A lone tyrosine stood at the far end of an acidic helix, and it made a good landmark for this site. The helix, with a loop before it and a strand nearby, belonged to our target, a YolD-like family protein from Bacillaceae. The binder was an antibody Fv.

The target: MQQDRGSIKWTSLMLPEHVDLLRNLWQEDKKTSKPILDPQEIEIINDQLIYAYKQQHSVALTVYKDHAVNDYIGTIIKLDKNTNHVSLQLNKYEEVTVNFKNIISISPK

The starting binder: VH: QVKLVQSGAEVKKPGASVKVSCKASGYRGKDLKIAWVRQAPGQGLEWIGEINALKGVANYAQKFQGRATMTADTSTSTVYMELSSLRSEDTAVYYCARLTRFNNIANVWGQGTTVTVSS VL: DIQMTQSPSSLSASVGDRVTITCQASQDIGTYLNWYQQKPGKAPKLLIYYARILKSGVPSRFSGSGSGTDYTFTISSLQPEDIATYYCQQNYSLPRTFGGGTKVEIK

In silico complex, binder last:
């Protein structure tokens, strides 16, 4: 099966939640506006980060920084509460570290 | 924190309409997403539909298509659900629930609005 | 529409017992399944989402598992305050649909 949240081609990514999220975030004229998440939305992000880290599951992380939205897909390798940073292993050679405050969405891959 | 406050109980006659409001107190933004769910006495939960206030798009379960209308007032962070051509089977508690913007998780619920349809 | 078949419709158990509720989807919904608790006269309360993720503040005796079409909700040690009706709900496609519910009582 080419379709689950983590292996879907763009045509198979017609699953409403993932396609709508990407399109909304990459709308050119509106992508400079950072969504302001309420505390209950932040709780959902935190739950998913902790769960995915403990399980070593791949996630899709959507990050808003510098008036731009970036998507990262990978496995969480560090949750640093003291610096409020999350580190993601994207592939064999690349990792990214992002500030927790800039994460606007997380979903299973 | 976001809280959902719904309008008060309604008593209606068959054939009438009812409009229930759901105000998202503490919500900041124009992209409020609300699902409506009802529960008839002694019965399970039934999804009616959901609305994205920013997109102005509502989706309804087929059973309610043509009878339910959802609208939003982004200036007051309030959504409305109107159900027309009421029948006794529409007697239920009507709940609104806030859906998270990107994952559609219903993590905040209103207190419910009792609608009684009787002749 | 995706049908959600939940069983049993009711159960009775003693304090401390392990309680298991199942939910079956009419098609593959991956992990897009939620579990709610509802006490009489109250709104539903989200316990678990994405089939397995425990919402913050929910006691660890609650858990969920499954993917595809078959899902299980477990209370590892039933407590008196767990008397409620539990619902599964698919969050994969519109329209969203609920299971029929499972009423849990204490013997």
């Amino acid at each position: 099966m080419q379709q689950d949240r983590g292996s879907i081609k763009w045509t198979s990514l017609m699953l409403p939640e993932h396609v709508d999220l990407l399109r909304n975030l990459w709308q050119e004229d509106k992508k400079t506006s950072k969504p302001i998440l309420d505390p209950q939305e932040i709780e959902i992000i935190n739950d998913q980060l902790i769960y995915a880290y403990k399980q070593q599951h791949s996630v899709a992380l959507t990050v808003y920084k510098d008036h731009a939205v970036n998507d990262y897909i990978g496995t969480i390798i560090k949750l640093d509460k003291n610096t409020n940073h999350v580190s993601l292993q994207l592939n064999k050679y690349e990792e990214v570290t992002v500030n927790f405050k800039n994460i606007i969405s997380i979903s299973p891959k | 924190q976001v809280k959902l406050v719904q309008s008060g109980a309604e008593v209606k006659k068959p054939g009438a309409s009812v409009k229930v409001s759901c105000k998202a107190s503490g919500y900041r933004g124009k992209d409020l997403k609300i699902a409506w769910v009802r529960q008839a006495p002694g019965q399970g939960l039934e999804w009616i539909g959901e609305i994205n206030a920013l997109k102005g798009v509502a989706n309804y379960a087929q059973k309610f298509q043509g009878r339910a209308t959802m609208t939003a007032d982004t200036s007051t962070s309030t959504v409305y659900m109107e159900l027309s051509s009421l029948r006794s089977e529409d007697t239920a508690v009507y709940y609104c629930a806030r859906l998270t913007r990107f994952n559609n998780i219903a993590n905040v619920w209103g207190q419910g609005t009792t609608v009684t349809v009787s002749s | 529409d995706i049908q959600m078949t939940q069983s049993p419709s009711s159960l009775s158990a003693s304090v401390g017992d392990r309680v298991t509720i199942t939910c079956q989807a009419s098609q593959d919904i991956g992990t897009y399944l939620n579990w709610y608790q509802q006490k009489p006269g109250k709104a539903p309360k989200l316990l678990i989402y994405y089939a397995r993720i425990l919402k913050s503040g929910v006691p660890s005796r609650f858990s969920g598992s499954g993917s595809g079409t078959d899902y299980t909700f477990t209370i590892s040690s039933l407590q008196p305050e767990d008397i409620a009706t539990y619902y599964c709900q698919q969050n994969y496609s519109l329209p969203r649909t609920f299971g029929g519910g499972t009423k849990v009582e204490i013997k």

Every structure here was computed, and every verdict on binding was a prediction from the modeled interface, never a measurement.

That tyrosine was Y51. Bare residue names like this belong to the target, while H: and L: mark the binder's heavy and light chains, each numbered sequentially. At the outset, the heavy chain covered the loop from P35 to D38, the start of the helix and the strand around I104. The light chain lay along I44, D47, Q48 and Y51. Each trial was compared with the best design so far, the parent sequence.

## Trial 1: H:104

We began in CDR-H3 with N to K at position H:104, where the asparagine had no steady contact with the target. Following this mutation, the complex was predicted to be about equally stable. The lysine only grazed E17, probably too loosely for the opposite charges to matter, and the parent sequence stood.

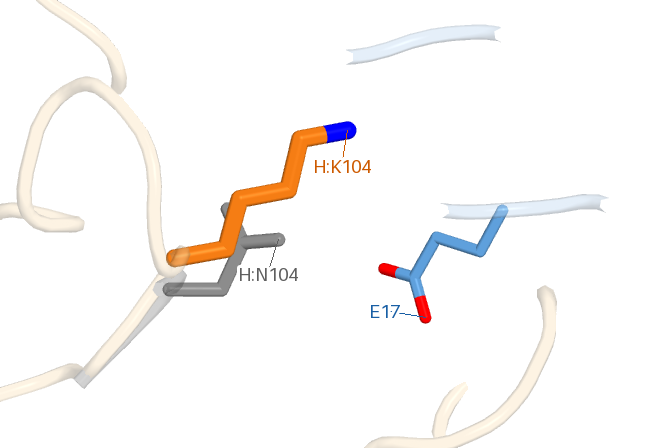
N to K at H:104 near E17, with the old side chain in gray, the new one in orange and target residues in blue. Only one of the repeated predictions is pictured each time, with dashes for its possible hydrogen bonds; the text follows the consensus of the predictions, so the two can differ.

## Trial 2: L:53

Next came I to R at position L:53, in CDR-L2. The isoleucine had rested against D47, Q48 and Y51. The predicted effect on binding was strongly unfavorable, and the mutation was dropped. The model could no longer place the binder with confidence, so there were no new contacts to read. An arginine beside D47 might have looked attractive, but this spot apparently needed a compact, nonpolar side chain.

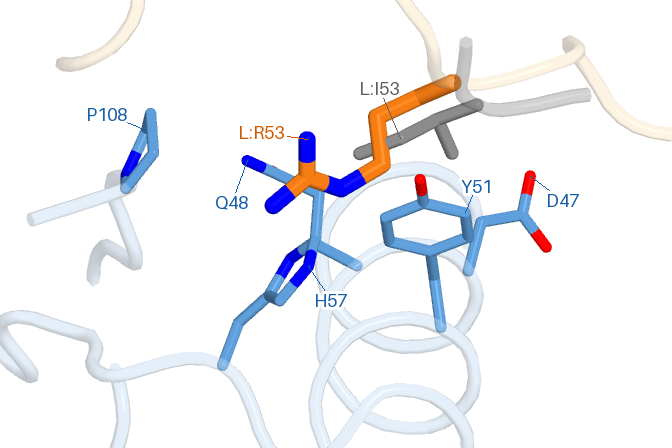
I to R at L:53, with D47, Q48 and Y51.

## Trial 3: H:102

In CDR-H3, H:F102 lay against P35, I104 and S105, and the mutation was F to Y at position H:102. This variant showed essentially unchanged predicted binding and was not kept. The tyrosine retained I104 and S105 but let go of P35, which suggested that this last contact was worth little.

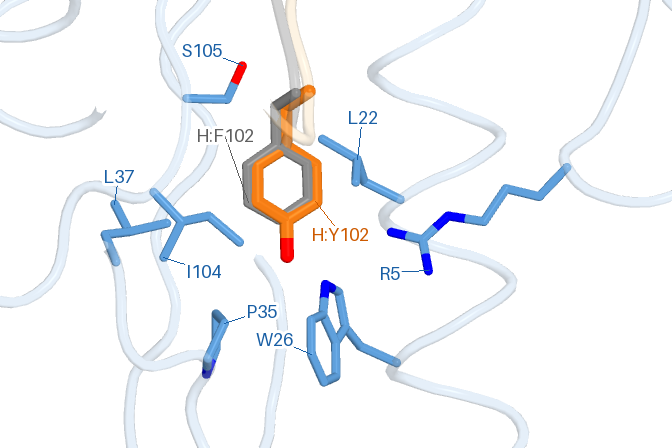
F to Y at H:102, with P35, I104 and S105.

## Trial 4: L:49

Then came a framework mutation, Y to I at position L:49. The tyrosine had packed against I44 and Q48 and formed hydrogen bonds to D47 and the I44 backbone. With isoleucine, the binder was predicted to hold the target more firmly, and this became the parent sequence.

The new residue touched just I44, but the binder shifted and L:K55 reached I44 too. My reading is that a smaller, branched side chain let the light chain settle better on the helix, outweighing the lost hydrogen bonds.

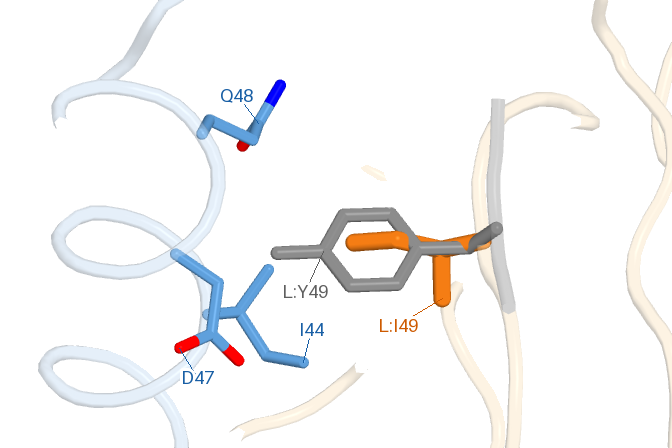
Y to I at L:49, with I44, D47 and Q48.

## Trial 5: H:107 and L:52

This trial paired N to S at position H:107 with R to E at position L:52. The asparagine had hydrogen-bonded to the Q40 backbone, and the arginine had leaned on Y51. Following these mutations, the complex was predicted to be less stable, and neither was kept.

The glutamate stayed against Y51 and added a hydrogen bond, while the serine merely brushed Q40 and I44. The binder moved, gaining heavy-chain contacts with I36, L37 and Q40 but pulling L:I49 off I44. Serine may have been too short, or glutamate unwelcome near an acidic helix; the pair could not tell us which.

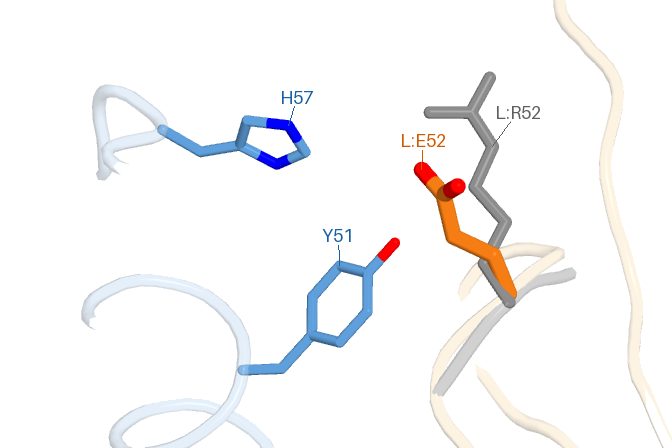
R to E at L:52, with Y51 and H57.

## Trial 6: H:101 and L:50

Here we had R to N at position H:101 and Y to H at position L:50. The arginine had made a salt bridge and a backbone hydrogen bond with E41, and had also bonded to the I36 backbone. The tyrosine had packed on Q48. The pair was computed to be unfavorable, so the parent sequence remained.

In a shifted pose, the asparagine kept only the backbone bond to E41, and the histidine touched P108 instead of Q48. Losing the salt bridge was a plausible cause, though the histidine may have shared the blame.

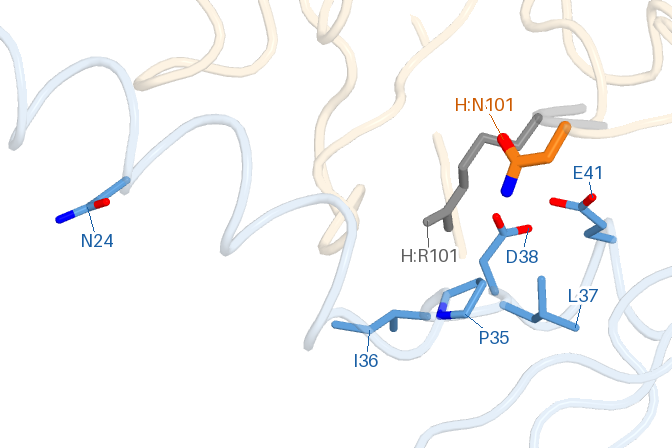
R to N at H:101, with I36, D38 and E41.

## Trial 7: H:102

We returned to CDR-H3 for F to H at position H:102. By now the phenylalanine touched L21, P35, L37, I104 and S105. The histidine variant showed about the same predicted binding and was set aside. It reached only I104 and S105, while the binder shifted and H:R101 picked up P35. For all its contacts, the phenyl ring seemed replaceable.

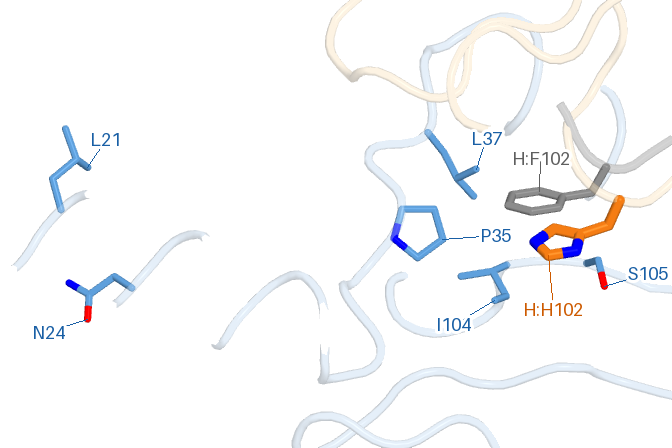
F to H at H:102, with L21, P35, L37, I104 and S105.

## Trial 8: H:102 and L:52

Now F to G at position H:102 removed that ring and its packing from the same patch, while R to Q at position L:52 replaced the arginine lying on Y51. With both mutations, the binder held the target more firmly in the model, giving us a new parent sequence.

The glycine scarcely reached S105. The glutamine both packed on Y51 and hydrogen-bonded to it, and as the binder shifted, H:R28 met I36 and L:Y32 met P108. Glycine may have freed the loop, or a neutral amide may have suited Y51. Neither was tested alone, so the credit went to the pair.

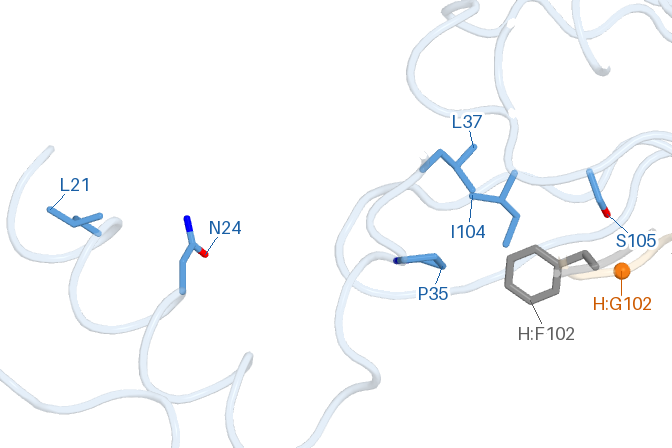
F to G at H:102, with P35, L37, I104 and S105.

## Trial 9: L:49 and L:52

The next mutations were I to Y at position L:49 and Q to E at position L:52. The isoleucine had packed against I44 and Q48, and the glutamine had held Y51. Following the pair, the complex was predicted to be much less stable, and both were discarded.

The tyrosine recovered its old hydrogen bonds, and the glutamate made the same contacts as glutamine. The visible losses lay elsewhere: the binder moved, L:K55 left I44 and its salt bridge with E43, and H:V108 left Q40. The bulky ring may have displaced its neighbors, though the added charge could also have contributed.

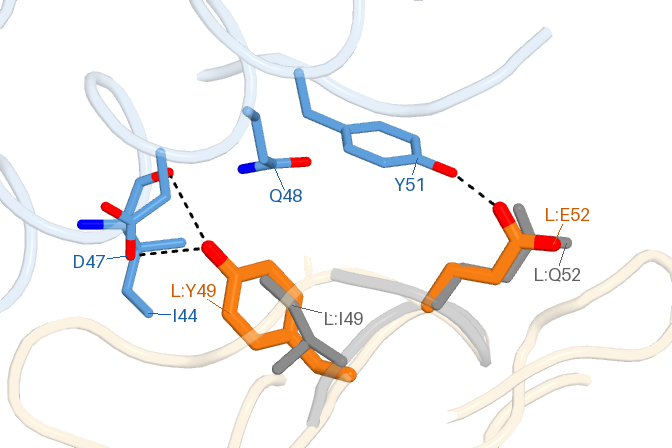
I to Y at L:49 and Q to E at L:52, with I44, D47, Q48 and Y51, the old binder laid onto the new pose.

## Trial 10: L:50 and L:56

Within CDR-L2 came Y to E at position L:50 and S to Y at position L:56. The original tyrosine had spanned Q48 and P108, while the serine had hydrogen-bonded to E43 and, through its backbone, to D47. The prediction was strongly unfavorable, and we kept the parent sequence.

The glutamate bonded to Q48 and still touched P108, but the new tyrosine lost E43. The binder shifted, separating L:I49 from Q48 and breaking a bond between H:Q1 and Q40. Either extra charge at L:50 or bulk at L:56 could have unsettled the fit.

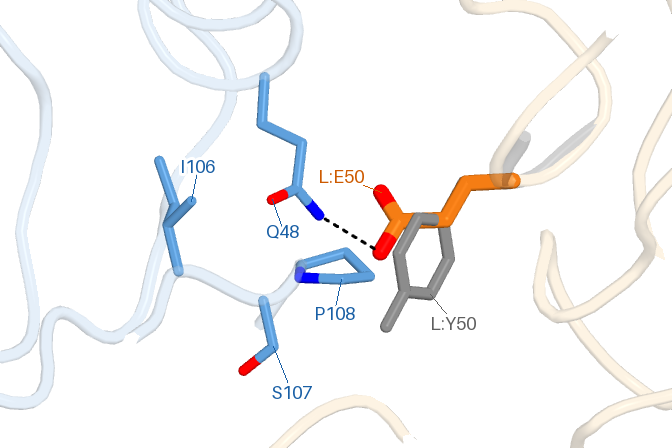
Y to E at L:50, with Q48 and P108.

## Trial 11: H:105

I to D at position H:105 changed a CDR-H3 residue that only skimmed I44. The aspartate variant showed reduced predicted binding and was dropped. Its own contact was just as faint, but the pose changed: H:T100 left E41, H:N107 lost its bond to Q40, and L:I49 left I44. A carboxylate was probably a poor neighbor for a greasy side chain surrounded by acids.

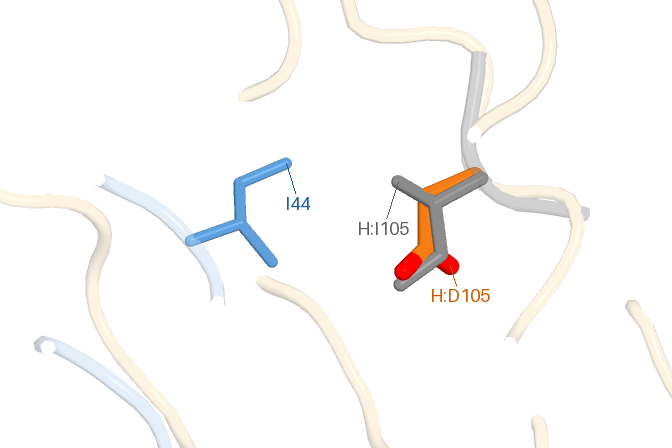
I to D at H:105 near I44, the old binder laid onto the new pose.

## Trial 12: L:32

In CDR-L1, Y to I at position L:32 replaced a ring resting on P108. With this mutation, the binder was expected to hold the target about as firmly, so the parent sequence stayed. The isoleucine found no steady partner, and the contacts of L:I49 with I44 and L:S56 with E43 also lapsed. The ring on P108 appeared dispensable.

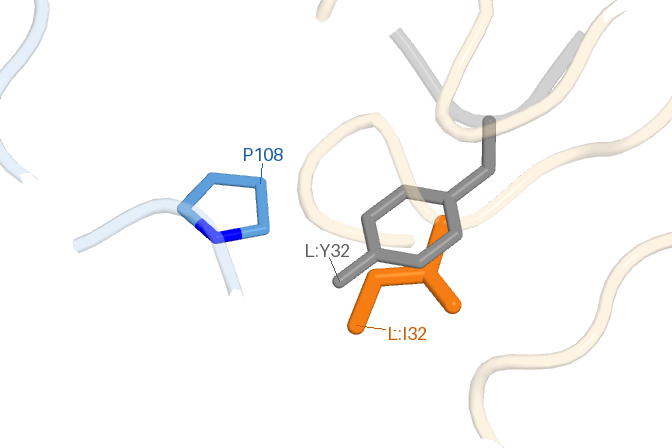
Y to I at L:32, with P108.

## Trial 13: L:50 and L:53

We then had Y to I at position L:50, which touched Q48 and P108, and I to N at position L:53, which touched D47, Q48 and Y51. Following these mutations, the modeled complex was far less stable, and neither went forward.

The new isoleucine preserved both of the tyrosine's contacts, whereas the asparagine kept only Y51, and L:I49 slipped off I44. Together with the arginine in trial 2, this pointed toward lost nonpolar packing at L:53, without clearing L:50.

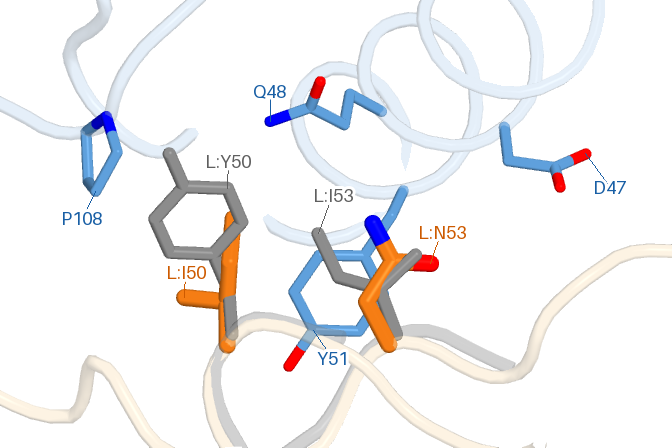
I to N at L:53 and Y to I at L:50, with D47, Q48, Y51 and P108.

## Trial 14: L:49

I to Y at position L:49 now came alone, again replacing the isoleucine against I44 and Q48. Its predicted effect was strongly unfavorable, so isoleucine stayed. The tyrosine packed on both residues and bonded to the I44 backbone, yet L:K55 lost I44 once more. This mutation could therefore have accounted for trial 9 by itself, and it supported the idea that the ring crowded its neighbor.

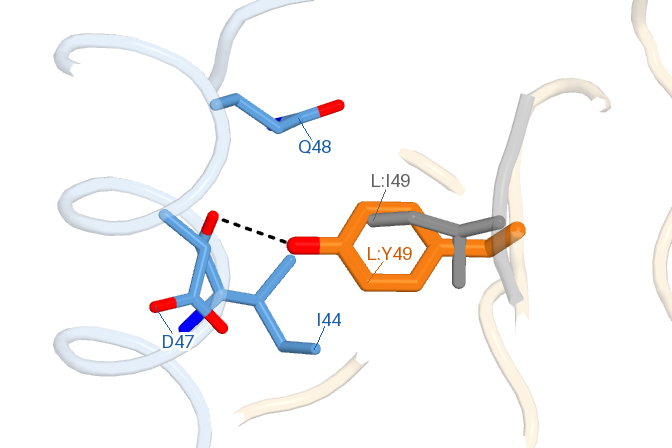
I to Y at L:49, with I44, D47 and Q48, the old binder laid onto the new pose.

## Trial 15: H:100 and L:50

This trial combined T to F at position H:100, which packed on E41, with Y to W at position L:50, which packed on Q48 and P108. The variant showed greatly reduced predicted binding and was rejected.

Both rings touched more of the target, with phenylalanine adding Q40 and I44 and tryptophan adding V59, I106 and S107. H:R98 even gained a salt bridge to E41. But H:V2 left D38, H:R28 left I36, and H:R101 lost its backbone bond to E41. The added bulk seemed to pry the heavy chain from its existing grip.

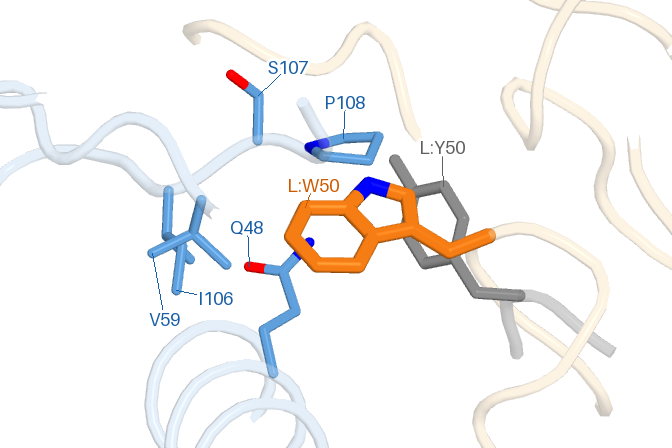
Y to W at L:50, with Q48, V59, I106, S107 and P108.

## Trial 16: H:108 and L:32

Next were V to L at position H:108, against Q40, and Y to K at position L:32, against P108. With these mutations, the binder was predicted to hold the target about as firmly, and they were not adopted. Leucine kept Q40, while lysine made no lasting contact. H:R98 gained a salt bridge to E41, perhaps offsetting packing lost elsewhere on E41, I44 and Q48.

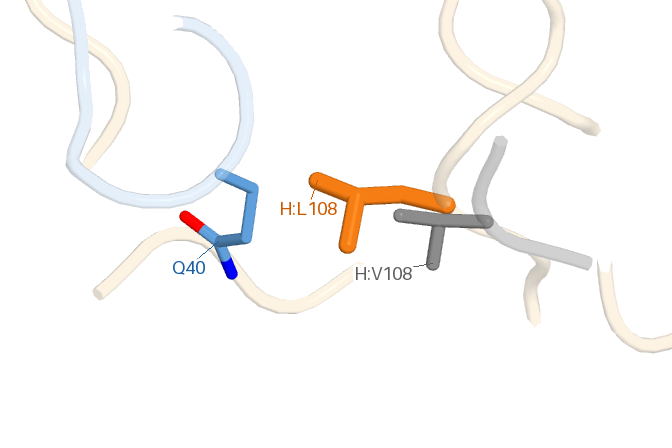
V to L at H:108, with Q40.

## Trial 17: L:55

K to N at position L:55 replaced a lysine that paired its charge with E43 and packed against I44. Following this mutation, the complex was computed to be less stable, and the lysine was retained. The asparagine only glanced off I44 and D47; H:I105 moved onto I44, but H:V108 lost Q40. Lysine probably suited this spot by offering both a hydrocarbon stem and a positive tip.

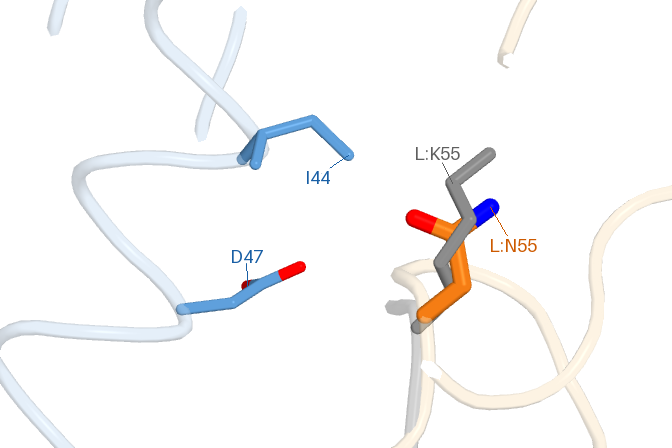
K to N at L:55, with I44 and D47, the old binder laid onto the new pose.

## Trial 18: L:32 and L:92

Here Y to K at position L:32 came with Y to D at position L:92, in CDR-L3. The first tyrosine had touched P108, and the second had no steady target contact. The pair was predicted to be favorable and became the parent sequence.

Neither new residue made steady contact with the target. H:Q1 gained P39 and H:T100 lost E41, which hardly explained the result. The lysine had brought no gain in trial 16, hinting at the aspartate or the combination, but the aspartate was never tested alone.

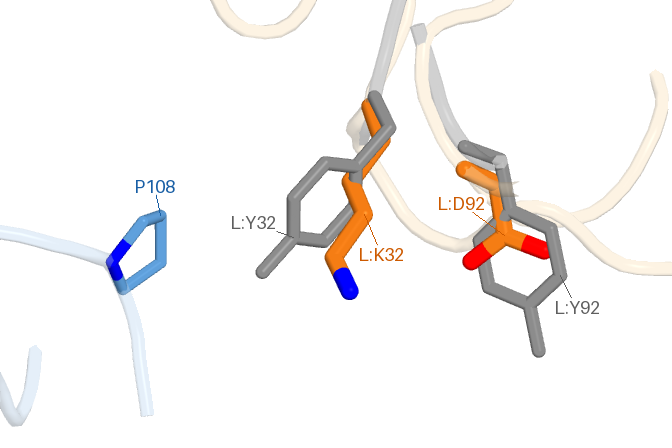
Y to K at L:32 and Y to D at L:92, with P108.

## What the target wanted

That left us with the best design, which carried H:G102, L:K32, L:I49, L:Q52 and L:D92. It had a confidently modeled interface and was predicted to bind far better than the start.

Its sequence: VH: QVKLVQSGAEVKKPGASVKVSCKASGYRGKDLKIAWVRQAPGQGLEWIGEINALKGVANYAQKFQGRATMTADTSTSTVYMELSSLRSEDTAVYYCARLTRGNNIANVWGQGTTVTVSS VL: DIQMTQSPSSLSASVGDRVTITCQASQDIGTKLNWYQQKPGKAPKLLIIYAQILKSGVPSRFSGSGSGTDYTFTISSLQPEDIATYYCQQNDSLPRTFGGGTKVEIK

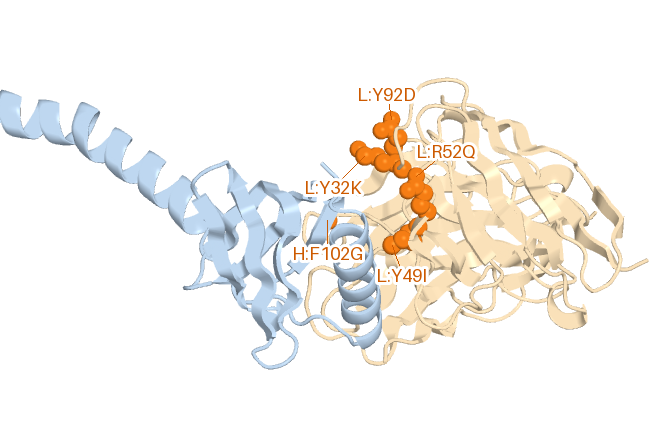
The whole final complex, with the target in pale blue, the binder in pale orange and side chains that differ from the start as orange spheres.

Above all, the predictions favored a close fit along the helix. That meant compact, nonpolar isoleucines at L:49, over I44 and Q48, and at L:53, over D47, Q48 and Y51, with a long, positive lysine at L:55 beside I44. Around the start of the helix, the best design kept H:R98 paired with D38, H:R101 paired with E41, and H:N107 bonded to the Q40 backbone. It also kept tyrosine at L:50 and placed a neutral amide at L:52 against Y51, although none of these five choices was tested in isolation. The rings at H:102 and L:32 were not needed.

The predictions argued against tyrosine at L:49, arginine at L:53, asparagine at L:55 and an acid at H:105, and against enlarging H:100 and L:50 together. On this target, they favored side chains that let their neighbors stay seated on the helix over those that simply made more contacts of their own.